Designing a nanobody against Mytilus profilin

The target is profilin from Mytilus: MATVGETPVSYDNSMDVSRIGNTSLQEECLLKLWNEYITESLIESTPCEIGIYEWKNNRTIVTTKKFKISAEELDHIKDGMECPNIVYRKGVTVDGYHYNVQVADGKYGIYARTLDKGCTVCKTFSMLIIATNGNGVKSSKCNEEIMKLGDYLQRLGL

The starting binder, a nanobody numbered sequentially along its chain: QVQLQESGGGLVQAGGSLRLSCATSTHLSDPYIVAWFRQAPGKEREFVAVLLWGSGSADYANSVKNRFTISRDNAKNTVYLQMNSLKPEDTAVYYCAATPLFKAGLSSEYWDNWGQGTQVTVSS

This is the structural model for those sequences.
């Protein structure tokens, strides 16, 4: 069980001793392979921070090293995925940075920006992908790559 | 669909070695993973090792770490499990399985593509 009072999205790669078991060992192995695929194979030239979560329960599937999001920020994004007016009005926030929503289609995605930074949210059948890019990265390029990942996952039935 | 066929099982003395093979029916690519599971009589199927096909990166259950090595040969569409320093507790039917990485669950129920298994028996 995660510690009381902590957000589940601040999950790091270290294993909590209280969760020792065969399932926990398999989780660690798969998490390692997910991190390698995301960082080395999929997004090698574009410095984006990425978090991927199970839609239903917000379980962290994988994050890049610097990606952080609070439970409140994640829940607000999820509300905006289902009801775009919420995020058109209030924007979205990731790791304390606020982004103004440019597009939210109520289905698959949110594209948001502030100045020279961007935020892309992509929902698949079972997953939520959140990516942020900073200066020196074209936000439309990051958005394109993340939406391609989402399309790929949906073709797998995920 | 991906079809899998294991081979290489047999009877071996404790301390010995075996190499298992898992032939796939088609060329796999990233982000596919291939894993070995095993099932001893009266026990549940348990994870042994996993490999990310494209990069060759691998990981292992603690019980087999430093004794077993998973690898692959792209040209032959085959995954191997090299098993060294075998112990009687390694006696089991060994299964290979394949699935896309992002679809993989942490239990055997999330894996849709399985071989028929190969028996490994470690005596004494």
């Amino acid at each position: 069980m995660a510690t009381v009072g902590e957000t589940p999205v601040s999950y790091d790669n270290s294993m909590d001793v209280s969760r020792i078991g065969n399932t926990s060992l398999q989780e660690e192995c798969l998490l390692k392979l997910w991190n390698e695929y995301i960082t080395e194979s999929l997004i090698e030239s574009t410095p984006c921070e990425i978090g991927i979560y199970e839609w239903k329960n917000n379980r962290t599937i994988v994050t890049t090293k610097k990606f952080k999001i609070s439970a409140e920020e994640l829940d607000h994004i999820k509300d905006g995925m289902e009801c775009p007016n919420i995020v058109y009005r209030k924007g979205v926030t990731v790791d304390g940075y606020h982004y103004n929503v440019q597009v939210a289609d109520g289905k698959y995605g949110i594209y948001a920006r502030t100045l020279d930074k961007g935020c892309t949210v992509c929902k698949t059948f079972s997953m939520l992908i959140i990516a942020t890019n900073g200066n020196g990265v074209k936000s439309s390029k990051c958005n394109e790559e993340i939406m391609k990942l989402g399309d790929y996952l949906q073709r797998l039935g995920l | 669909q991906v079809q899998l066929q294991e081979s290489g099982g047999g009877l071996v003395q404790a301390g010995g070695s075996l190499r298992l093979s898992c032939a796939t029916s088609t060329h796999l690519s990233d982000p596919y993973i291939v894993a070995w599971f095993r099932q001893a009589p009266g026990k549940e199927r348990e994870f042994v090792a996993v490999l990310l096909w494209g990069s060759g990166s691998a990981d292992y259950a603690n019980s087999v770490k430093n004794r077993f090595t998973i690898s692959r040969d792209n040209a032959k569409n085959t995954v191997y499990l090299q098993m060294n320093s075998l112990k009687p507790e390694d006696t089991a039917v060994y299964y290979c399985a394949a699935t896309p990485l992002f679809k993989a669950g942490l239990s055997s129920e999330y894996w849709d593509n399985w071989g028929q298994g190969t028996q490994v028996t470690v005596s004494s």

Every structure and binding effect here is a computed prediction, not a measurement.

1. Does p.Ser55His, in the binder's CDR2, reduce binding to the target? Result: No, predicted binding rises greatly. The starting nanobody has no reliable placement on profilin. With His55 it settles against target Glu36, Glu40 and Ser41, hydrogen-bonding to Ser41. Histidine's longer, polar side chain probably reaches this acidic patch better than serine does. This design becomes the baseline.

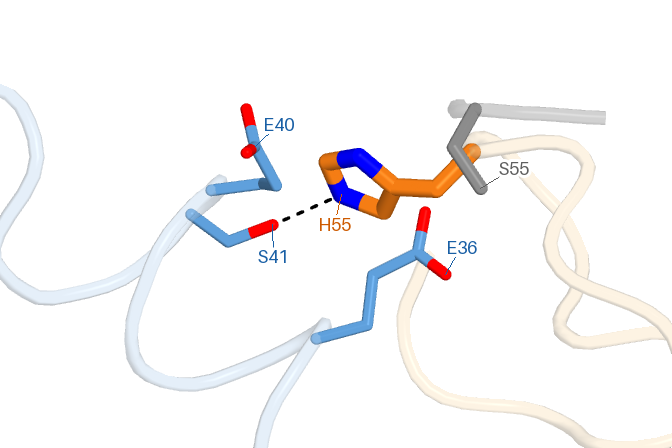
The p.Ser55His swap beside target Glu36, Glu40 and Ser41, with the old side chain gray, the new one orange and target residues blue. Dashes in these pictures mark polar contacts in a single prediction; the text counts only contacts that most of the models share.

2. Would you expect p.Leu101Ile and p.Trp111Phe, both in CDR3, to destabilise the complex? Result: Yes, it is likely much less stable, and the binder can no longer be placed with confidence. Leu101 lies against target Leu33, Trp34 and Tyr37, while Trp111 touches target Thr23 and Leu25 and hydrogen-bonds to the Thr23 backbone. Phenylalanine cannot donate that bond and isoleucine branches differently; either could matter. The baseline stays.

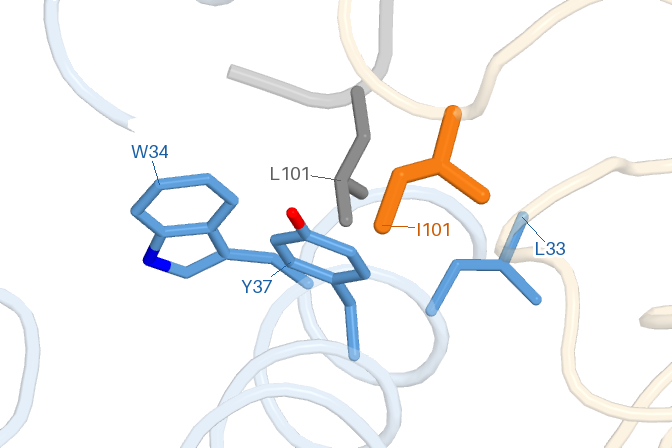
The p.Leu101Ile swap with target Leu33, Trp34 and Tyr37.

3. Does the binder bind better with p.Phe102Lys and p.Leu106Ile in CDR3? Result: No, it is predicted to bind far worse, with no dependable pose. Phe102 nestles among target Trp34, Tyr37, Leu149, Tyr152 and Leu153, and Leu106 meets target Ile61 and Leu158. A charge in Phe102's hydrophobic site is plausibly costly, though the swaps are not separated. Neither is kept.

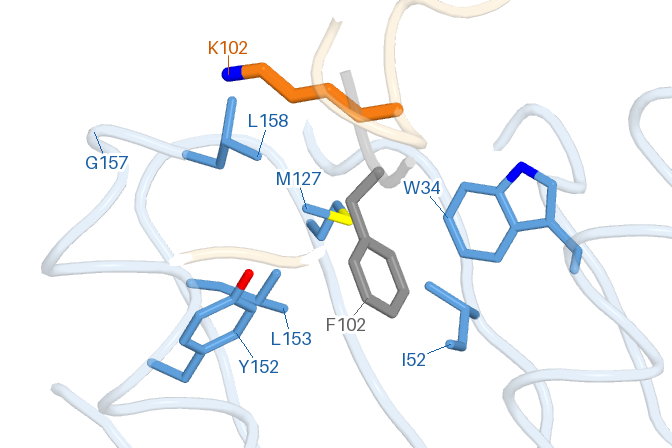
The p.Phe102Lys variant laid onto the baseline pose, with target Trp34, Ile52, Met127, Tyr152, Leu153, Gly157 and Leu158.

4. Do p.Gly105Ala and p.Trp111Glu in CDR3 reduce binding? Result: Yes, predicted binding drops sharply and the pose becomes uncertain. Gly105 makes a backbone hydrogen bond to target Arg59, and Trp111 rests on target Thr23 and Leu25. Glutamate removes that aromatic surface, while alanine may constrain the loop. Both are discarded.

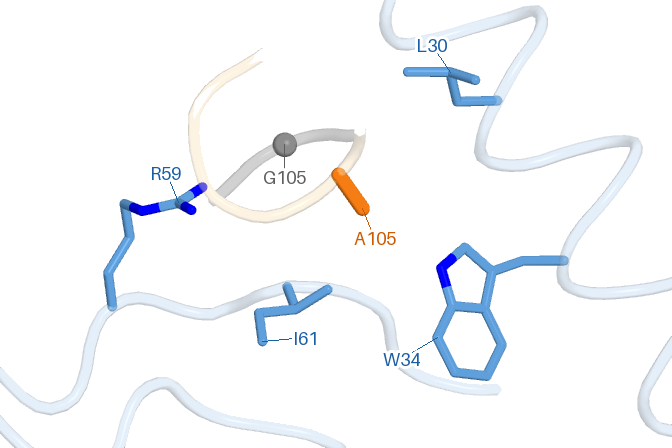
The p.Gly105Ala swap with target Leu30, Trp34, Arg59 and Ile61.

5. Would you expect p.Pro100Thr and p.Phe102Asn in CDR3 to destabilise the complex? Result: Yes, likely by a wide margin. The binder shifts, and position 100 moves from target Leu156 to Leu158. Asn102 touches only target Met127, abandoning the aromatic and leucine residues that surround Phe102. A small polar amide seems ill suited to that site, though losing proline may contribute. The baseline stands.

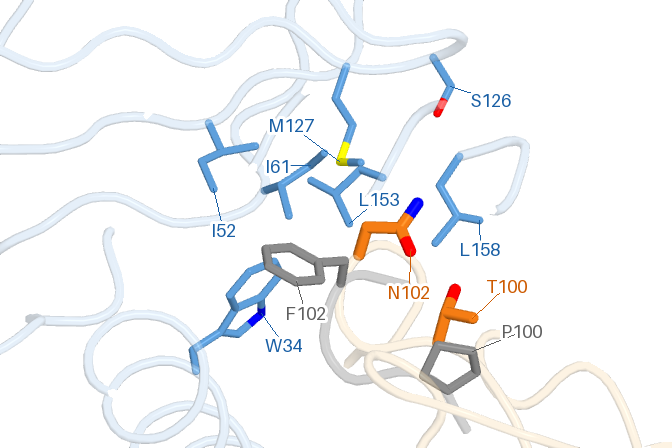
The p.Phe102Asn and p.Pro100Thr swaps with target Trp34, Ile52, Ile61, Ser126, Met127, Leu153 and Leu158.

6. Does the binder bind better with p.Ile33Glu in CDR1 and p.Ser57Arg in CDR2? Result: No, far worse in the prediction, which finds no trustworthy pose. Ile33 grazes target Leu25 and Leu33, and Ser57 sits against target Glu36. Arginine might complement Glu36, but it is bulky, and the new glutamate would put a charge near leucines. Neither swap survives.

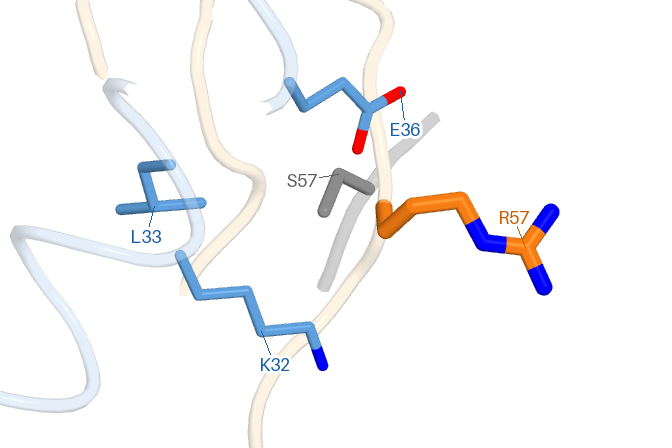
The p.Ser57Arg variant laid onto the baseline pose, with target Lys32, Leu33 and Glu36.

7. Do p.Pro100Asp and p.Gly105Leu in CDR3 reduce binding? Result: No, they increase predicted binding greatly. Asp100 keeps proline's contact with target Leu156 and adds a hydrogen bond to Tyr152. Leu105 gives up glycine's backbone bond to target Arg59 but lies against Leu30 and Trp34, covering hydrophobic surface. The pose shifts, bringing binder Phe47 onto target Gln26 and Cys29. Either swap may help, and both enter the baseline.

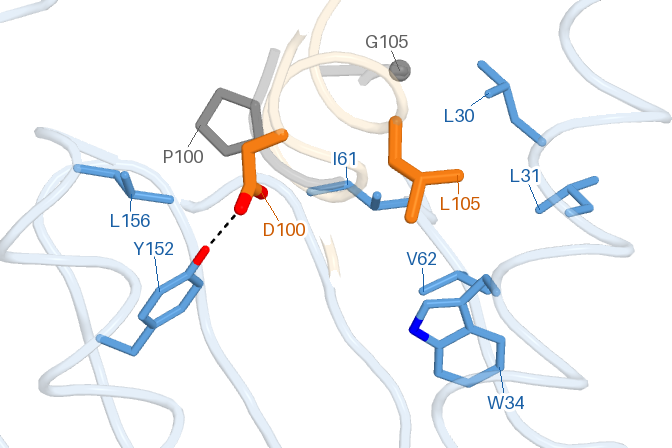
The p.Gly105Leu and p.Pro100Asp swaps with target Leu30, Leu31, Trp34, Ile61, Val62, Tyr152 and Leu156.

8. Would you expect p.Asp30Ser in CDR1 and p.Ser107His in CDR3 to destabilise the complex? Result: No, it is likely stabilised. Ser30 only brushes target Tyr37, which Asp30 touches more firmly, and position 107 has no lasting target contact before or after. The contacts do not explain the gain. Both swaps join the baseline.

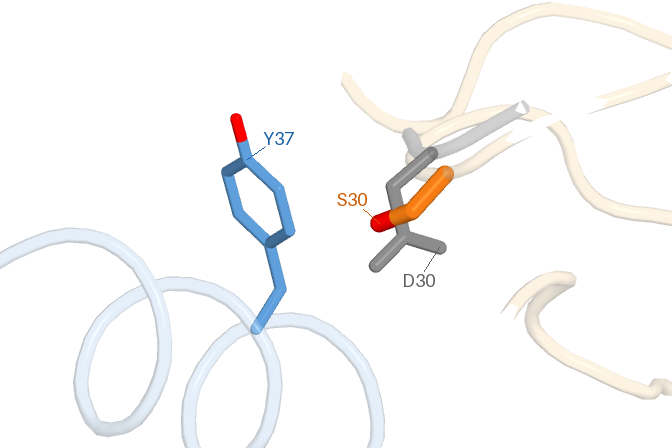
The p.Asp30Ser swap with target Tyr37.

9. Does the binder bind better with p.Leu101Phe and p.Ser108Gly in CDR3? Result: No, modelled binding is much worse. Phe101 adds target Leu30 to leucine's partners, Leu33, Trp34 and Tyr37, but the pose moves and binder Leu105 loses target Leu30 and Val62. Gly108 forfeits serine's hydrogen bonds to target Gln26 and Glu27. Crowding, lost polar anchoring or both may be responsible. The baseline is unchanged.

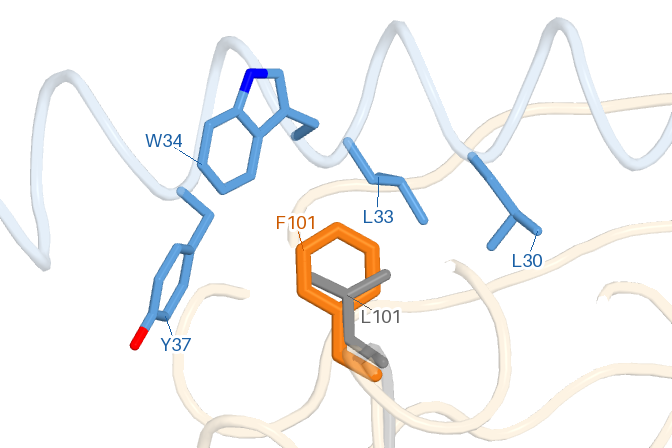
The p.Leu101Phe swap with target Leu30, Leu33, Trp34 and Tyr37.

10. Does p.Ile33Leu in CDR1 reduce binding? Result: No, predicted binding holds. Isoleucine skims target Leu30 and Leu33, whereas leucine sits more firmly on the latter. As the pose shifts, binder Phe47 trades target Gln26 and Cys29 for Leu25, so gains and losses may cancel. The baseline keeps Ile33.

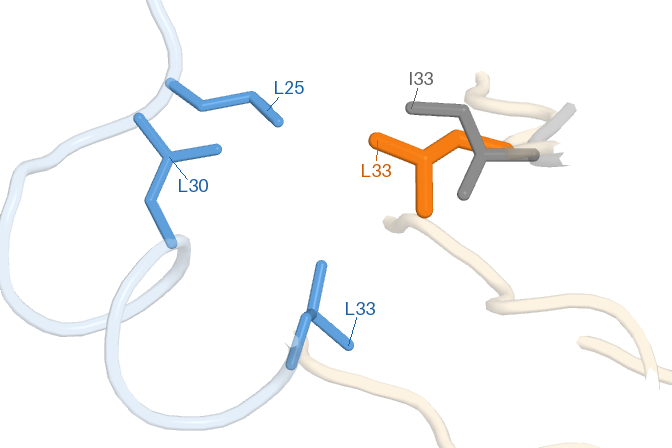
The p.Ile33Leu swap with target Leu25, Leu30 and Leu33.

11. Would you expect p.Asp59Ser in CDR2 and p.Asp100Gly in CDR3 to destabilise the complex? Result: Yes, it is likely destabilised. Ser59 still touches target Cys29 but cannot form aspartate's salt bridge with Lys32. Gly100 loses target Leu156 and the hydrogen bond to Tyr152, and the binder shifts. Both polar links may matter, in unknown shares. The aspartates stay.

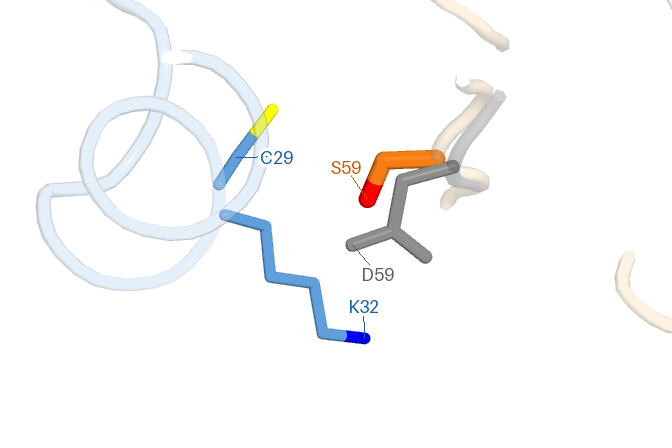
The p.Asp59Ser swap with target Cys29 and Lys32.

12. Does the binder bind better with p.Ala104Gly in CDR3? Result: No, predicted binding is about the same. Without the methyl group, position 104 hardly reaches target Leu30, but binder Ile33 now presses against that leucine, perhaps compensating. The baseline retains Ala104.

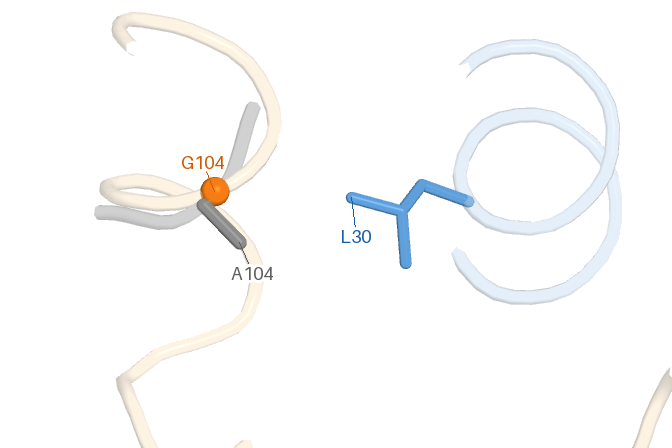
The p.Ala104Gly swap with target Leu30.

13. Do p.Phe102Leu and p.Leu105Met in CDR3 reduce binding? Result: Yes, the predicted loss is large. In a shifted pose, Leu102 keeps target Trp34 and Leu153 and finds Ile52, but loses Tyr37 and Leu149. Met105 retains leucine's partners and adds target Leu31. The missing ring is the likelier cause, though it is not isolated here. Neither swap is kept.

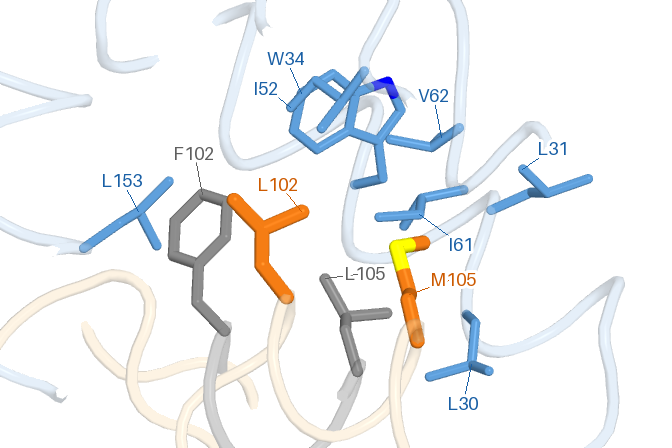
The p.Phe102Leu and p.Leu105Met swaps with target Leu30, Leu31, Trp34, Ile52, Ile61, Val62 and Leu153.

14. Would you expect p.Leu101Ile and p.Phe102Leu in CDR3 to destabilise the complex? Result: Yes, it is likely far less stable. Both positions lose target Tyr37, position 102 also loses Leu149, and binder Leu105 slips off target Trp34. These swaps preserve hydrophobicity, suggesting that shape matters too. The baseline stays.

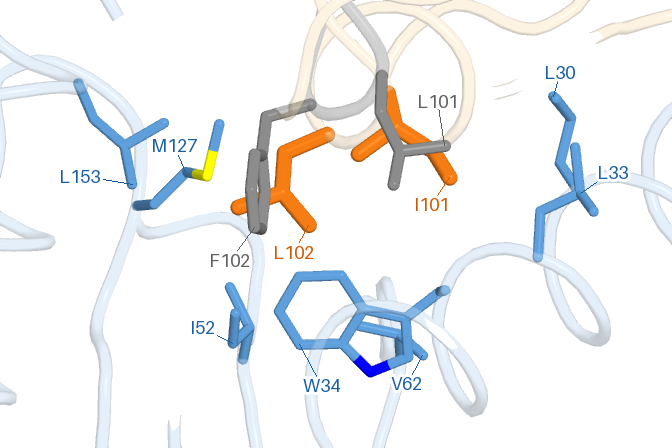
The p.Phe102Leu and p.Leu101Ile swaps with target Leu30, Leu33, Trp34, Ile52, Val62, Met127 and Leu153.

15. Does the binder bind better with p.Val50Phe in CDR2? Result: No, computed binding is far worse. Valine touches target Leu33, while phenylalanine also reaches Gln26, Cys29 and Leu30 on the same helix. More contact need not mean a better fit: the ring may crowd a space suited to valine. Val50 remains.

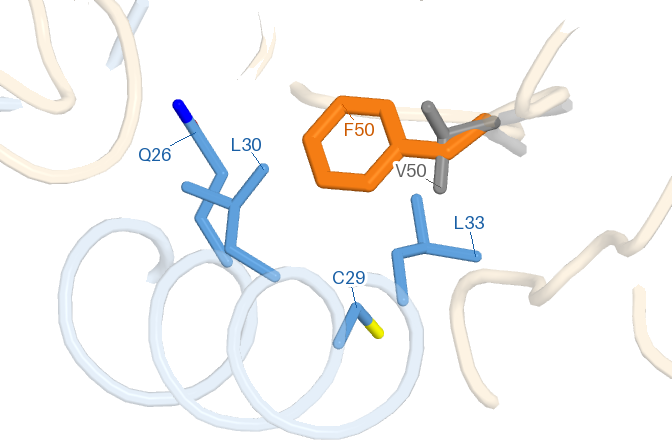
The p.Val50Phe swap with target Gln26, Cys29, Leu30 and Leu33.

16. Does p.Lys103Leu in CDR3 reduce binding? Result: Yes, predicted binding falls steeply. Lysine spans target Leu156 and Leu158, whereas leucine meets only Leu158 and the binder moves. Lysine's long chain may cover both while leaving its charge in water. The baseline keeps Lys103.

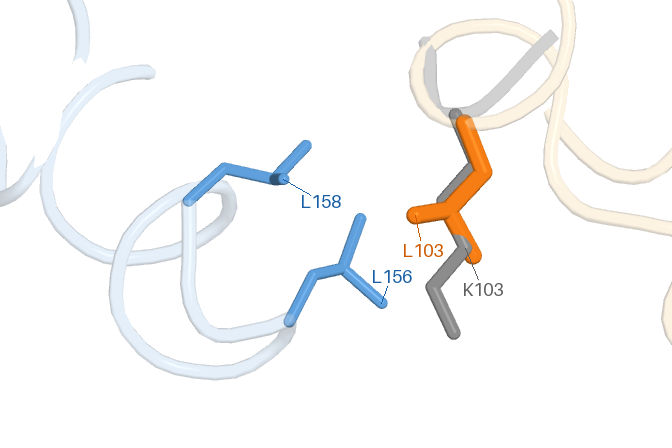
The p.Lys103Leu swap with target Leu156 and Leu158.

17. Would you expect p.Leu105Glu and p.Asp112Thr in CDR3 to destabilise the complex? Result: Yes, likely to a large degree. The pose shifts, and Glu105 gains a salt bridge to target Arg59 and a hydrogen bond to Trp34, but loses Leu30 and Val62. The polar gains may not repay the lost hydrophobic cover. Position 112 has no steady target contact either way, though it could act indirectly. Both swaps are dropped.

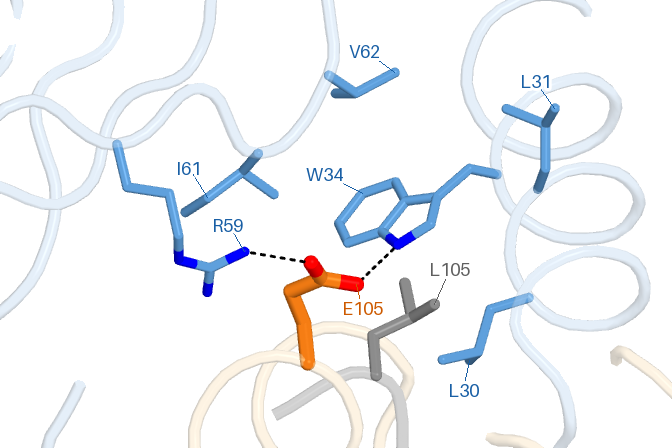
The p.Leu105Glu swap with target Leu30, Leu31, Trp34, Arg59, Ile61 and Val62.

18. Does the binder bind better with p.Phe102Val in CDR3? Result: No, it is predicted to bind much worse. Valine keeps target Trp34 and Leu153 but loses Tyr37 and Leu149. The pose shifts, loosening neighbouring Leu101, Lys103 and Leu105 on the binder. This lone swap suggests that the site needs phenylalanine's large, flat ring. The baseline stands.

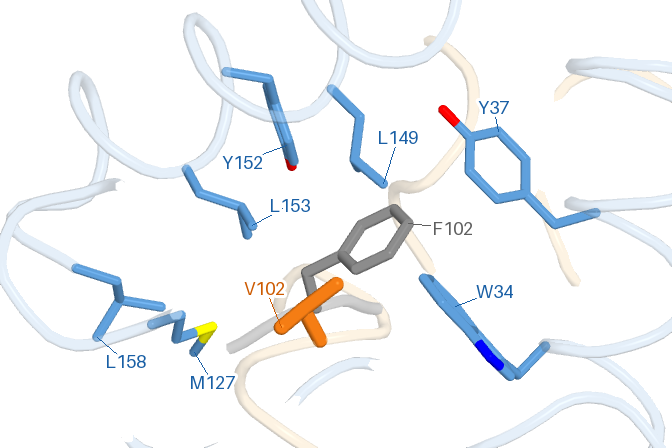
The p.Phe102Val swap with target Trp34, Tyr37, Met127, Leu149, Tyr152, Leu153 and Leu158.

The best overall is design 8, carrying p.Asp30Ser, p.Ser55His, p.Pro100Asp, p.Gly105Leu and p.Ser107His. It has a confidently modelled interface and is predicted to bind far better than the start.

Its sequence: QVQLQESGGGLVQAGGSLRLSCATSTHLSSPYIVAWFRQAPGKEREFVAVLLWGHGSADYANSVKNRFTISRDNAKNTVYLQMNSLKPEDTAVYYCAATDLFKALLHSEYWDNWGQGTQVTVSS

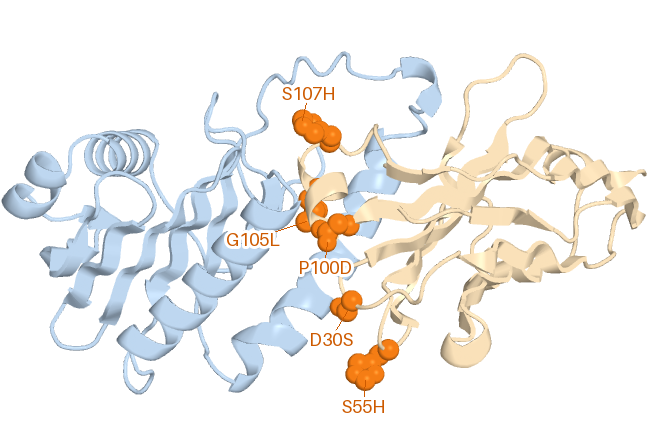
The final complex, with the target pale blue, the binder pale orange and side chains that differ from the start as orange spheres.

The predictions favor a hydrophobic CDR3 core against the target's helices: Phe102 among target Trp34, Tyr37, Leu149 and Leu153, Leu101 on target Leu33, Trp34 and Tyr37, and Leu105 on target Leu30, Trp34 and Val62. Around it they favor the long Lys103 over target Leu156 and Leu158, a compact Val50 at target Leu33, and polar partners: His55 by target Glu40, Asp59 with Lys32, Asp100 with Tyr152, and Ser108 with Gln26 and Glu27. The support for Leu101, Leu105, Asp59, Asp100 and Ser108 comes from paired swaps, so it is less certain. Binder positions 33 and 104 tolerate conservative changes. The predictions argue against giving up the ring at 102, putting charges into the hydrophobic core, adding bulk at 50 and stripping away the surrounding polar links.